Designing a nanobody against a TfoX N-terminal domain

A surface rich in glutamate poses a chemical problem: carboxylates are well hydrated, and a binder that covers them must make up for the water it displaces. The site considered here, on a TfoX N-terminal domain-containing protein from Candidatus Staskawiczbacteria, mixes such acids with nonpolar helical side chains and a serine-containing loop. All structures and effects below come from a structural model, so they are likely but have not been verified by experiment.

The target sequence: MVKDNSFYKYIIYDVLHNIQGITSKSMFGGWGIYKNGKIFAIIIENELYFKESSGNKKYFEHISSHKFSYDRKGKTIEMAYWLVPEELLENRQEIRELLEISIK

The starting nanobody: QVQLVESGGGSVQAGGSLRLSCAASGSTSNIIIMGWYRQAPGKQRELVAAIRSRGRTRYADFVKGRFTISRDNAKNTVYLQMNSLKPEDTAVYYCKAARYEGNRLLIVLEYWGQGTQVTVSS

This is the structural model for those sequences.
């Protein structure tokens, strides 16, 4: 498995540029992203996922997003993290608004 | 505003096939996803299949490869090819479209068609 840091750099230094309290930690297969020490997102396989919250679940359902999943011992394990659509990554104002909704 | 018109429903014997069509008209430039939902009497409406504007598809688990969603971008039309139909597939099938309101990507407007009946006899 090849870990490509260019997407991580795009997210941290471009998409989330100048947002206060953003930190990140390397994790197996990707990155965890934190706001004020609380995880709200992960980066896996060059895709951004936001942790499900009461504030963001309906949005992700409306756009028919999907949760990150992986196979383990013949079973599919689903994590409560929703794929952030690519068009949001290109719109700083909207993704920051989704972040605020997500961390409430 | 978007209007959706379904067609292609009808009655078929178990094991048969139908092809549903949904044509979108009106303010279609910002449609981000179109898909099919179904509702049997006394049951909740459930996702069948969806296709995003960039082509990624999603299917409900019960489809199990029997249905295929596709899109004709030039006609703003989505299709649901339904093969190996079972009596359990009997339902009203609704087309759904979702679009952004202008450039507000967090404001999503949903539109629904009138529904088309699919009846599968044993």
């Amino acid at each position: 498995m090849v870990k490509d840091n260019s997407f991580y750099k795009y997210i941290i230094y471009d998409v989330l540029h100048n947002i206060q309290g953003i930190t990140s930690k390397s994790m197996f297969g990707g990155w965890g992203i934190y706001k004020n020490g609380k995880i709200f997102a992960i980066i896996i396989e060059n895709e951004l996922y936001f942790k499900e919250s009461s504030g963001n679940k309906k949005y992700f359902e409306h756009i028919s997003s999907h949760k990150f999943s992986y196979d383990r011992k013949g079973k599919t394990i689903e994590m409560a993290y929703w794929l952030v659509p690519e068009e949001l990554l290109e719109n700083r104002q909207e993704i920051r608004e989704l972040l605020e909704i997500s961390i409430k | 505003q978007v209007q959706l018109v379904e067609s292609g429903g009808g009655s078929v014997q178990a094991g048969g096939s139908l092809r549903l069509s949904c044509a979108a008209s009106g303010s279609t430039s910002n449609i981000i996803i179109m898909g099919w939902y179904r509702q049997a009497p006394g049951k909740q409406r459930e996702l069948v299949a969806a296709i995003r504007s960039r082509g990624r598809t999603r299917y409900a688990d019960f489809v199990k490869g029997r249905f295929t969603i596709s899109r004709d971008n030039a006609k703003n039309t989505v299709y649901l090819q339904m093969n190996s139909l079972k009596p359990e597939d009997t339902a009203v099938y609704y087309c759904k479209a979702a679009r952004y309101e202008g450039n507000r990507l967090l404001i999503v407007l949903e539109y629904w068609g009138q529904g088309t009946q699919v009846t599968v006899s044993s």

Residues are numbered sequentially along each chain, not by an antibody scheme. Initially, the binder's CDR3 lies against the target's helices around Tyr59 and Glu94, CDR1 touches target Ile63, and CDR2 reaches target Glu47, Ser65 and Glu87. Each step makes one replacement in the parent, the best design so far, and is judged against it.

Step 1. L105R, in CDR3, lowers predicted affinity. Binder Leu105 rests against target Leu88, Asn91 and Glu94, while its backbone hydrogen-bonds to Tyr59 and Glu94. The arginine variant cannot be placed reliably, so its contacts are unknown. Despite the nearby acids, this position probably suits a compact nonpolar group better than a long, charged one.

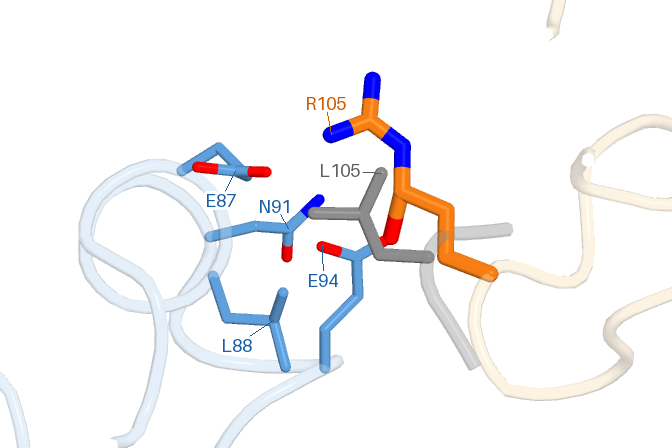
L105R is shown near target Glu87, Leu88, Asn91 and Glu94, with the old side chain gray, the new one orange and target residues blue. The close-ups each come from a single predicted structure, whose polar contacts are dashed; the text follows the consensus of the predictions, so the two can differ.

Step 2. R52Q, in CDR2, is predicted to be deleterious. The parent's Arg52 hydrogen-bonds to the backbone of target Ile63 and forms a salt bridge with Glu87. No dependable complex emerges with glutamine, which can donate hydrogen bonds but may be too small to engage both parts of the target.

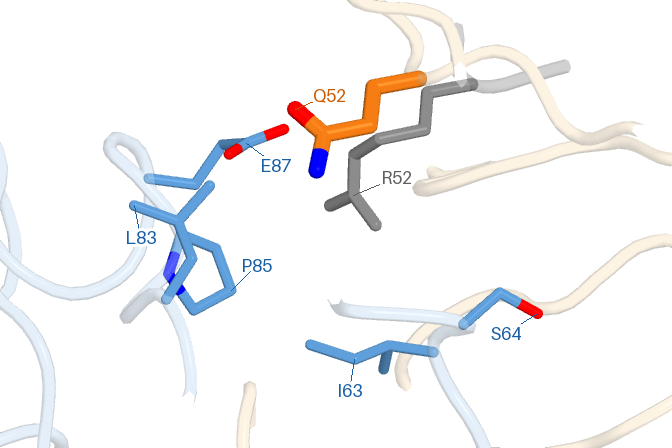
R52Q is shown with target Ile63, Ser64, Leu83, Pro85 and Glu87.

Step 3. Predicted affinity is also lower with R52V, and the binding geometry becomes uncertain. Valine is short and has no polar side-chain group, so it presumably cannot take over the bonds from binder Arg52 to target Ile63 and Glu87.

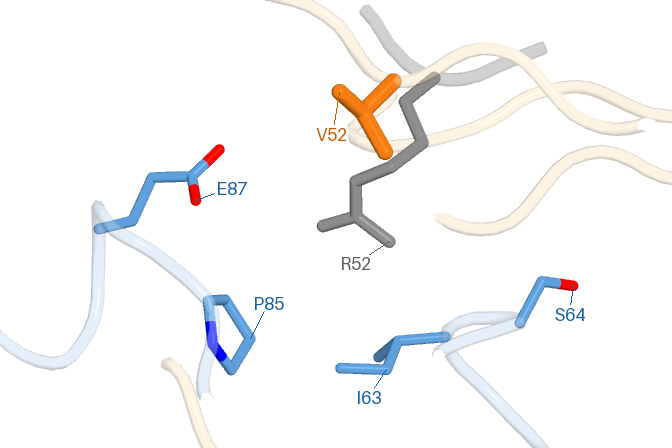
R52V appears beside target Ile63, Ser64, Pro85 and Glu87.

Step 4. L106V, in CDR3, is predicted to be damaging. Binder Leu106 nestles among target Tyr59, Leu88, Glu94, Glu97 and Leu98, and its backbone hydrogen-bonds to Glu94. The variant has no trustworthy placement. Valine is nonpolar too, but being shorter and branched nearer the backbone, it probably underfills this pocket.

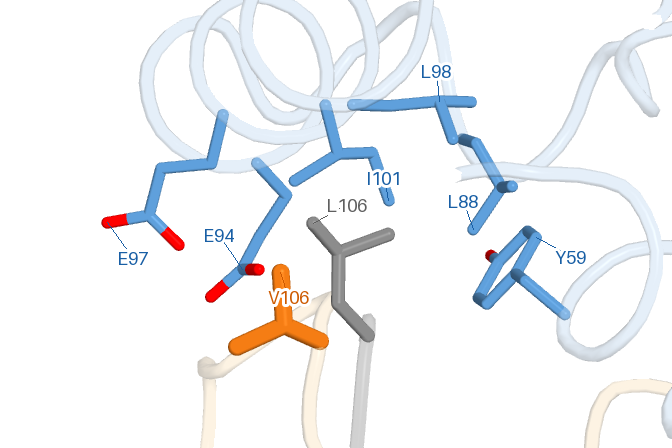
L106V is drawn among target Tyr59, Leu88, Glu94, Glu97, Leu98 and Ile101.

Step 5. With R104N, predicted affinity falls. Arg104 of CDR3 forms salt bridges with target Glu94 and Glu97, about one helical turn apart. The model cannot settle on a complex for asparagine, which plausibly lacks both the charge and the length to span these acids.

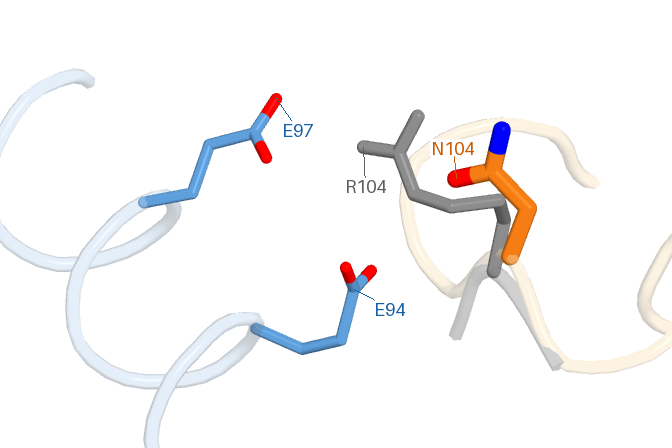
R104N, laid onto the parent's pose, is shown with target Glu94 and Glu97.

Step 6. Y100W, in CDR3, is predicted to be neutral. Binder Tyr100 both hydrogen-bonds to target Glu87 and lies against it, whereas tryptophan keeps only the packing. Either that bond contributes little or the larger ring compensates. The replacement is not carried forward.

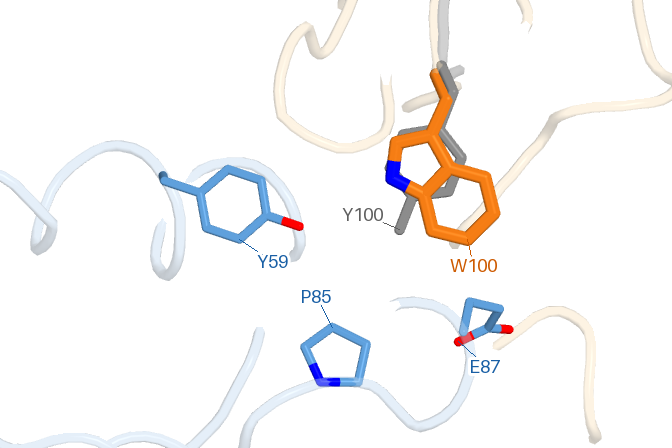
Y100W is shown near target Tyr59, Pro85 and Glu87.

Step 7. N103I gives lower predicted affinity. Asn103 of CDR3 only grazes target Asn91 and Glu94, and the variant's placement is unreliable, so contacts do not explain the result. Asparagine can adopt backbone angles unfavorable for isoleucine, and the loop's shape may depend on that.

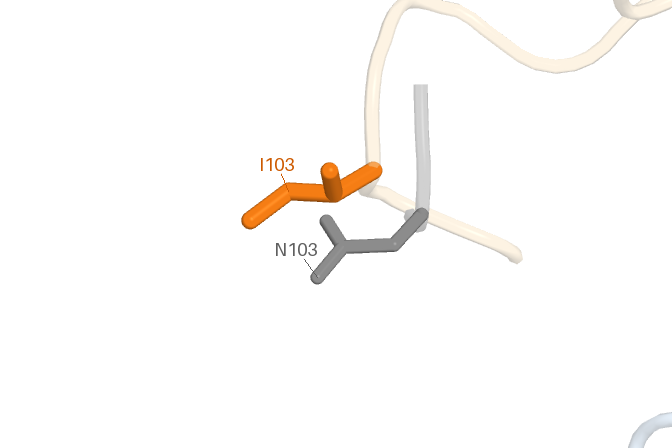
N103I is shown with no target residue close enough to draw.

Step 8. L106N is predicted to be deleterious and yields no credible complex. Asparagine resembles leucine in outline, but its amide would probably be poorly compensated for lost water beside target Leu88 and Leu98.

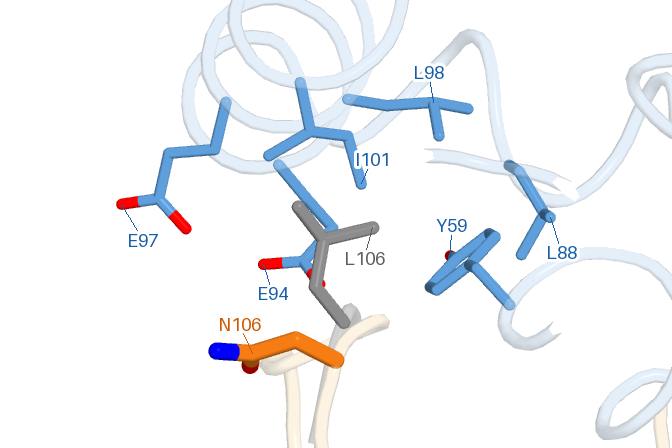
L106N is shown with target Tyr59, Leu88, Glu94, Glu97, Leu98 and Ile101.

Step 9. Predicted affinity drops with L106F, and the model leaves the binder's position in doubt. Phenylalanine preserves nonpolar character, but its flat, rigid ring may not fit where leucine sits between target Tyr59, Leu88 and Leu98.

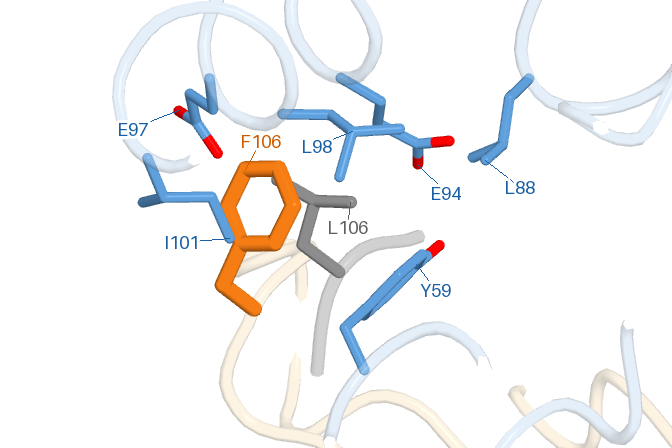
L106F appears among target Tyr59, Leu88, Glu94, Glu97, Leu98 and Ile101.

Step 10. N103D is predicted to be damaging, again without a reliable structure. The faint contacts of binder Asn103 offer little explanation. Aspartate has nearly the same shape, so repulsion from target Glu94 and neighboring acids is a possible cause.

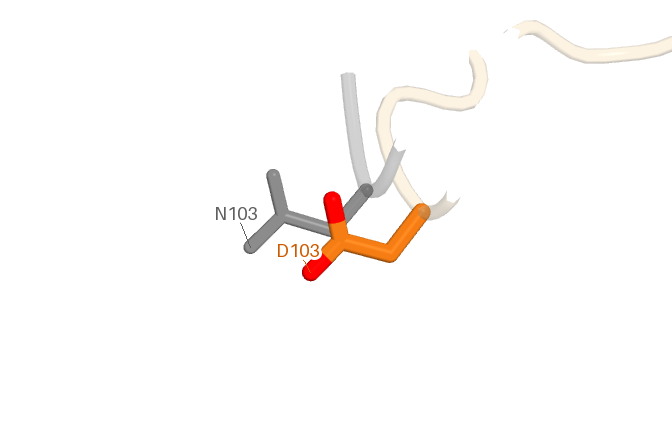
N103D is shown without target residues, none being close enough to draw.

Step 11. L106S lowers predicted affinity, and no convincing arrangement is found. Small, polar serine would leave much of the space beside target Tyr59, Leu88 and Leu98 empty. Together, the replacements at binder position 106 suggest that size, shape and nonpolar character all matter.

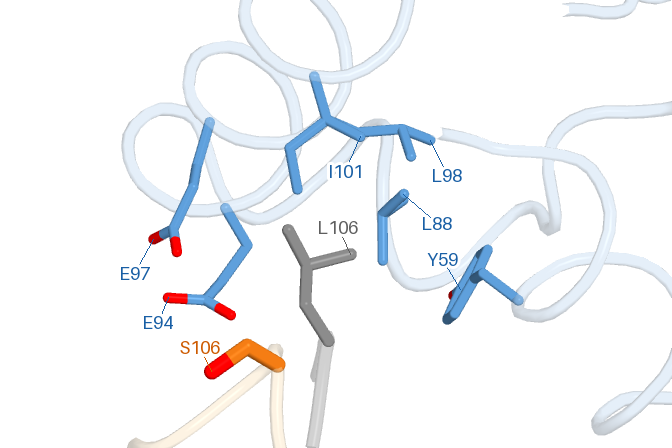
L106S, laid onto the parent's pose, is shown with target Tyr59, Leu88, Glu94, Glu97, Leu98 and Ile101.

Step 12. R104Y is predicted to be deleterious. Tyrosine has more reach than asparagine, yet it too is uncharged and gives no dependable complex. The likely common cause is loss of the salt bridges to target Glu94 and Glu97.

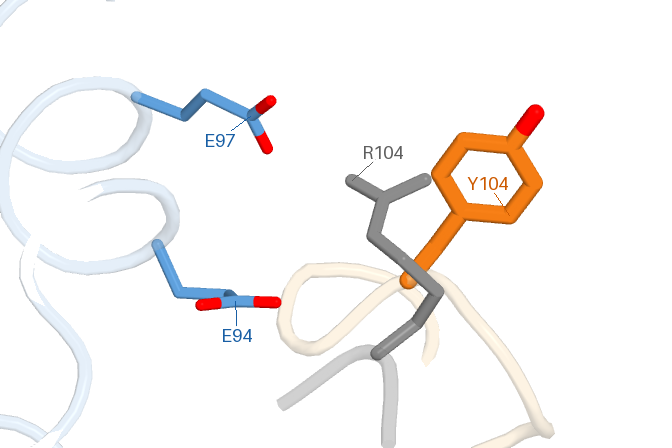
R104Y is drawn beside target Glu94 and Glu97.

Step 13. For I32Y, in CDR1, predicted affinity is lower. Binder Ile32 makes a nonpolar contact with target Ile63. The much larger tyrosine may crowd this spot, although the variant's structure is too uncertain to show it.

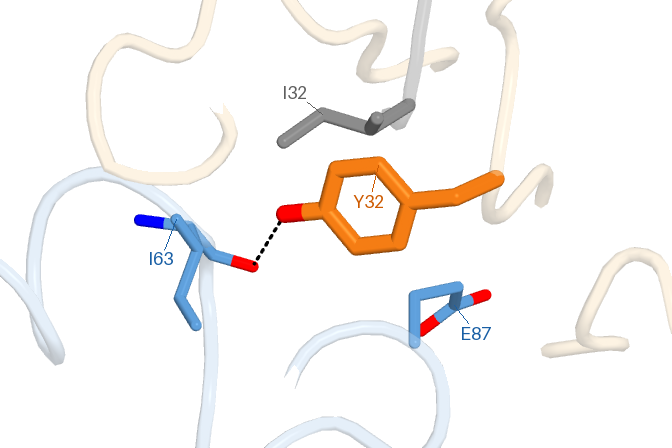
I32Y is shown with target Ile63 and Glu87.

Step 14. Y100R is predicted to be damaging. Arginine might seem a natural partner for target Glu87, which binder Tyr100 contacts, but the variant cannot be positioned with confidence. Since tryptophan is tolerated in the model, an aromatic ring may matter more here than complementary charge.

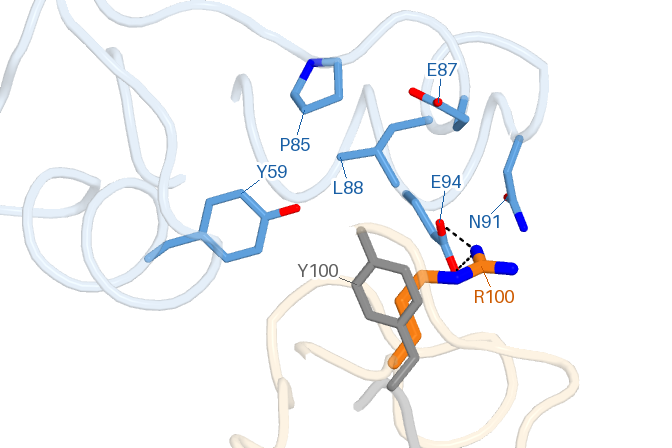
Y100R appears near target Tyr59, Pro85, Glu87, Leu88, Asn91 and Glu94.

Step 15. L105Y reduces predicted affinity and leaves the complex ill-defined. Like arginine, tyrosine is longer than leucine and has a polar tip. Either may disturb the fit against target Leu88 and the adjoining backbone hydrogen bonds. The parent is still the starting design.

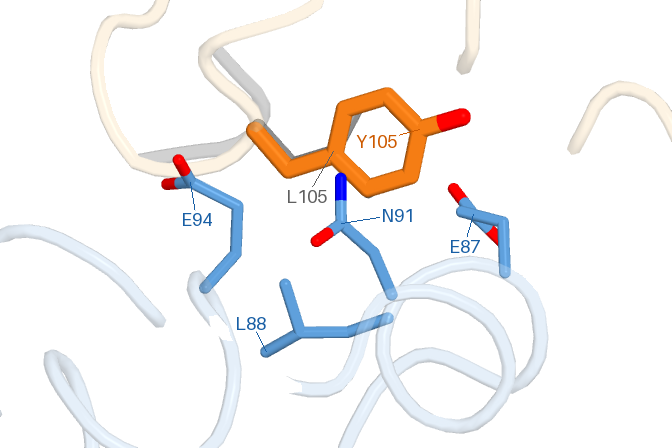
L105Y is shown with target Glu87, Leu88, Asn91 and Glu94.

Step 16. I33T, in CDR1, is predicted to be beneficial. Binder Ile33 only brushes target Ile63 and Ser64, whereas the smaller threonine settles against Ile63. Elsewhere, binder Ser53 gains a hydrogen bond to target Glu87, and binder Arg58 leans on target Ser65. Binder Arg52 loses its salt bridge to Glu87, and binder Leu105 its backbone bond to target Tyr59. Trimming the side chain apparently lets the loops seat differently, with gains outweighing losses. This variant becomes the parent.

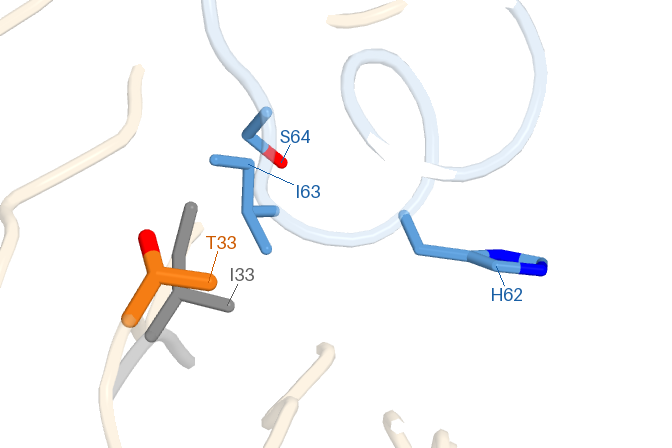
I33T is drawn with target His62, Ile63 and Ser64.

Step 17. Predicted affinity is much higher with R52Y. In this parent, binder Arg52 has only glancing contact with target Ser64, Ser65 and Leu83. Tyrosine hydrogen-bonds to the target backbone at Ile63, Ser64 and Ser65 and lies against Pro85 and Glu87. Binder Ile32 now touches Glu87, and the backbone of binder Ser53 and Arg54 hydrogen-bonds to it. A rigid ring with a hydroxyl tip seems to combine reach, packing and hydrogen bonding as glutamine and valine cannot, although those were tested before I33T. The new parent carries I33T/R52Y.

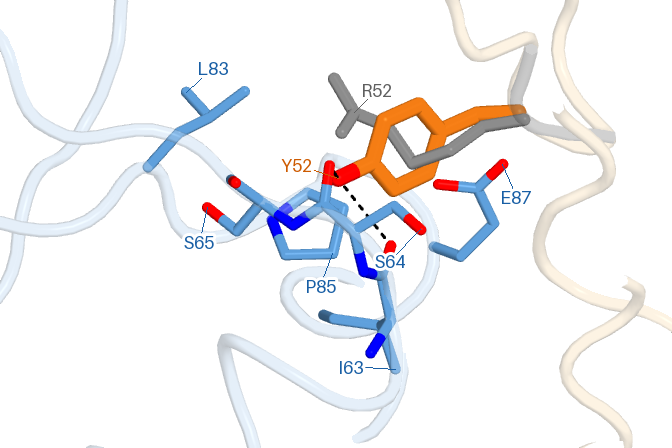
R52Y is shown with target Ile63, Ser64, Ser65, Leu83, Pro85 and Glu87.

Step 18. L106F, now made in this parent, is predicted to be strongly deleterious. The ring keeps contact with target Tyr59, Glu97 and Leu98 and reaches Ile101, but gives up leucine's packing against Leu88 and Glu94; the backbone bond to Glu94 survives. Farther away, binder Tyr52 loses its bonds to target Ile63 and Ser65, and binder Ile32 leaves target Glu87. New contacts from binder Tyr52 to target Leu83 and binder Arg58 to target His66 do not make up for this. A poor fit in one pocket appears to shift the whole binder, and Leu106 stays.

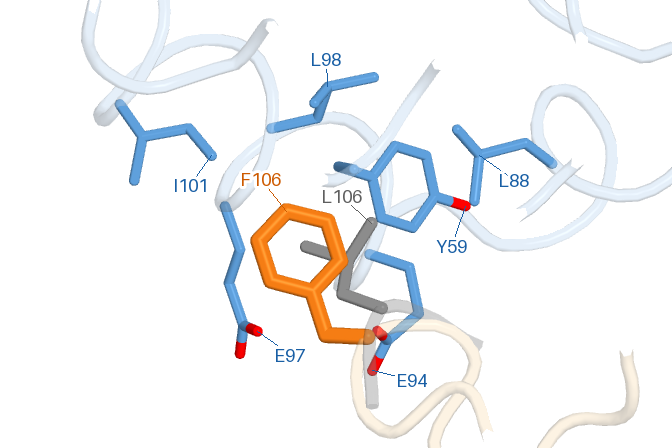
L106F is drawn with target Tyr59, Leu88, Glu94, Glu97, Leu98 and Ile101.

Step 19. R58N, in CDR2, is predicted to be advantageous. Binder Arg58 hydrogen-bonds to the backbone of target Ser65 and rests on Ser65 and His66. Asparagine bonds instead to the Ser64 backbone and to His66, which it still lies against. Arginine makes no salt bridge here, so a short, neutral amide plausibly serves this loop with less flexibility to lose. The replacement is kept.

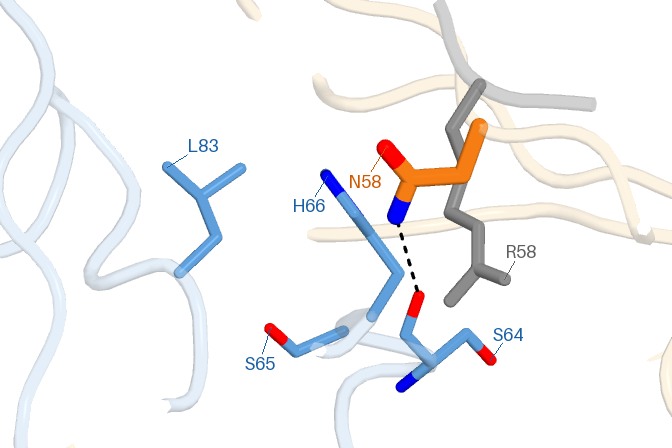
R58N is shown beside target Ser64, Ser65, His66 and Leu83.

The best design overall is I33T/R52Y/R58N, with a confidently modelled interface and predicted affinity far higher than at the start.

Its sequence: QVQLVESGGGSVQAGGSLRLSCAASGSTSNIITMGWYRQAPGKQRELVAAIYSRGRTNYADFVKGRFTISRDNAKNTVYLQMNSLKPEDTAVYYCKAARYEGNRLLIVLEYWGQGTQVTVSS

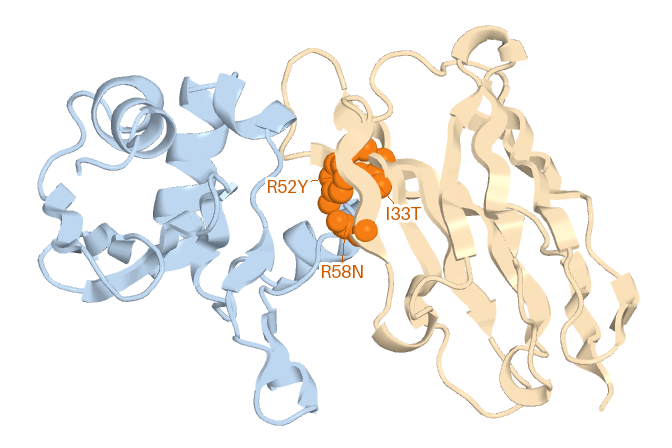
The final complex has the target in pale blue, the binder in pale orange and the side chains that differ from the start as orange spheres.

The predictions favor a binder that holds the target's helices with CDR3. Binder Leu106 fills the pocket lined by target Tyr59, Leu88 and Leu98, binder Leu105 lies alongside, and both bond to target Glu94 through their backbone. Every substitute tried for these leucines is predicted to lower affinity. Binder position 104 favors a long, positive side chain spanning target Glu94 and Glu97.

Around target Ile63 to His66, the predictions favor well-fitted neutral hydrogen-bonding groups: a small threonine at binder position 33, tyrosine at 52 and asparagine at 58. In the final model, binder Ser53 and Arg54 hold target Glu87, and binder Arg54 and Arg56 add salt bridges to target Glu86, Glu90 and Glu47, though these binder positions were not varied.

They disfavor tyrosine at binder position 32, glutamine or valine at 52, and isoleucine or aspartate at 103. Above all, an acidic target does not call for arginine everywhere: it is predicted to be damaging at binder positions 100 and 105, and neutral residues improve on it in the model at 52 and 58.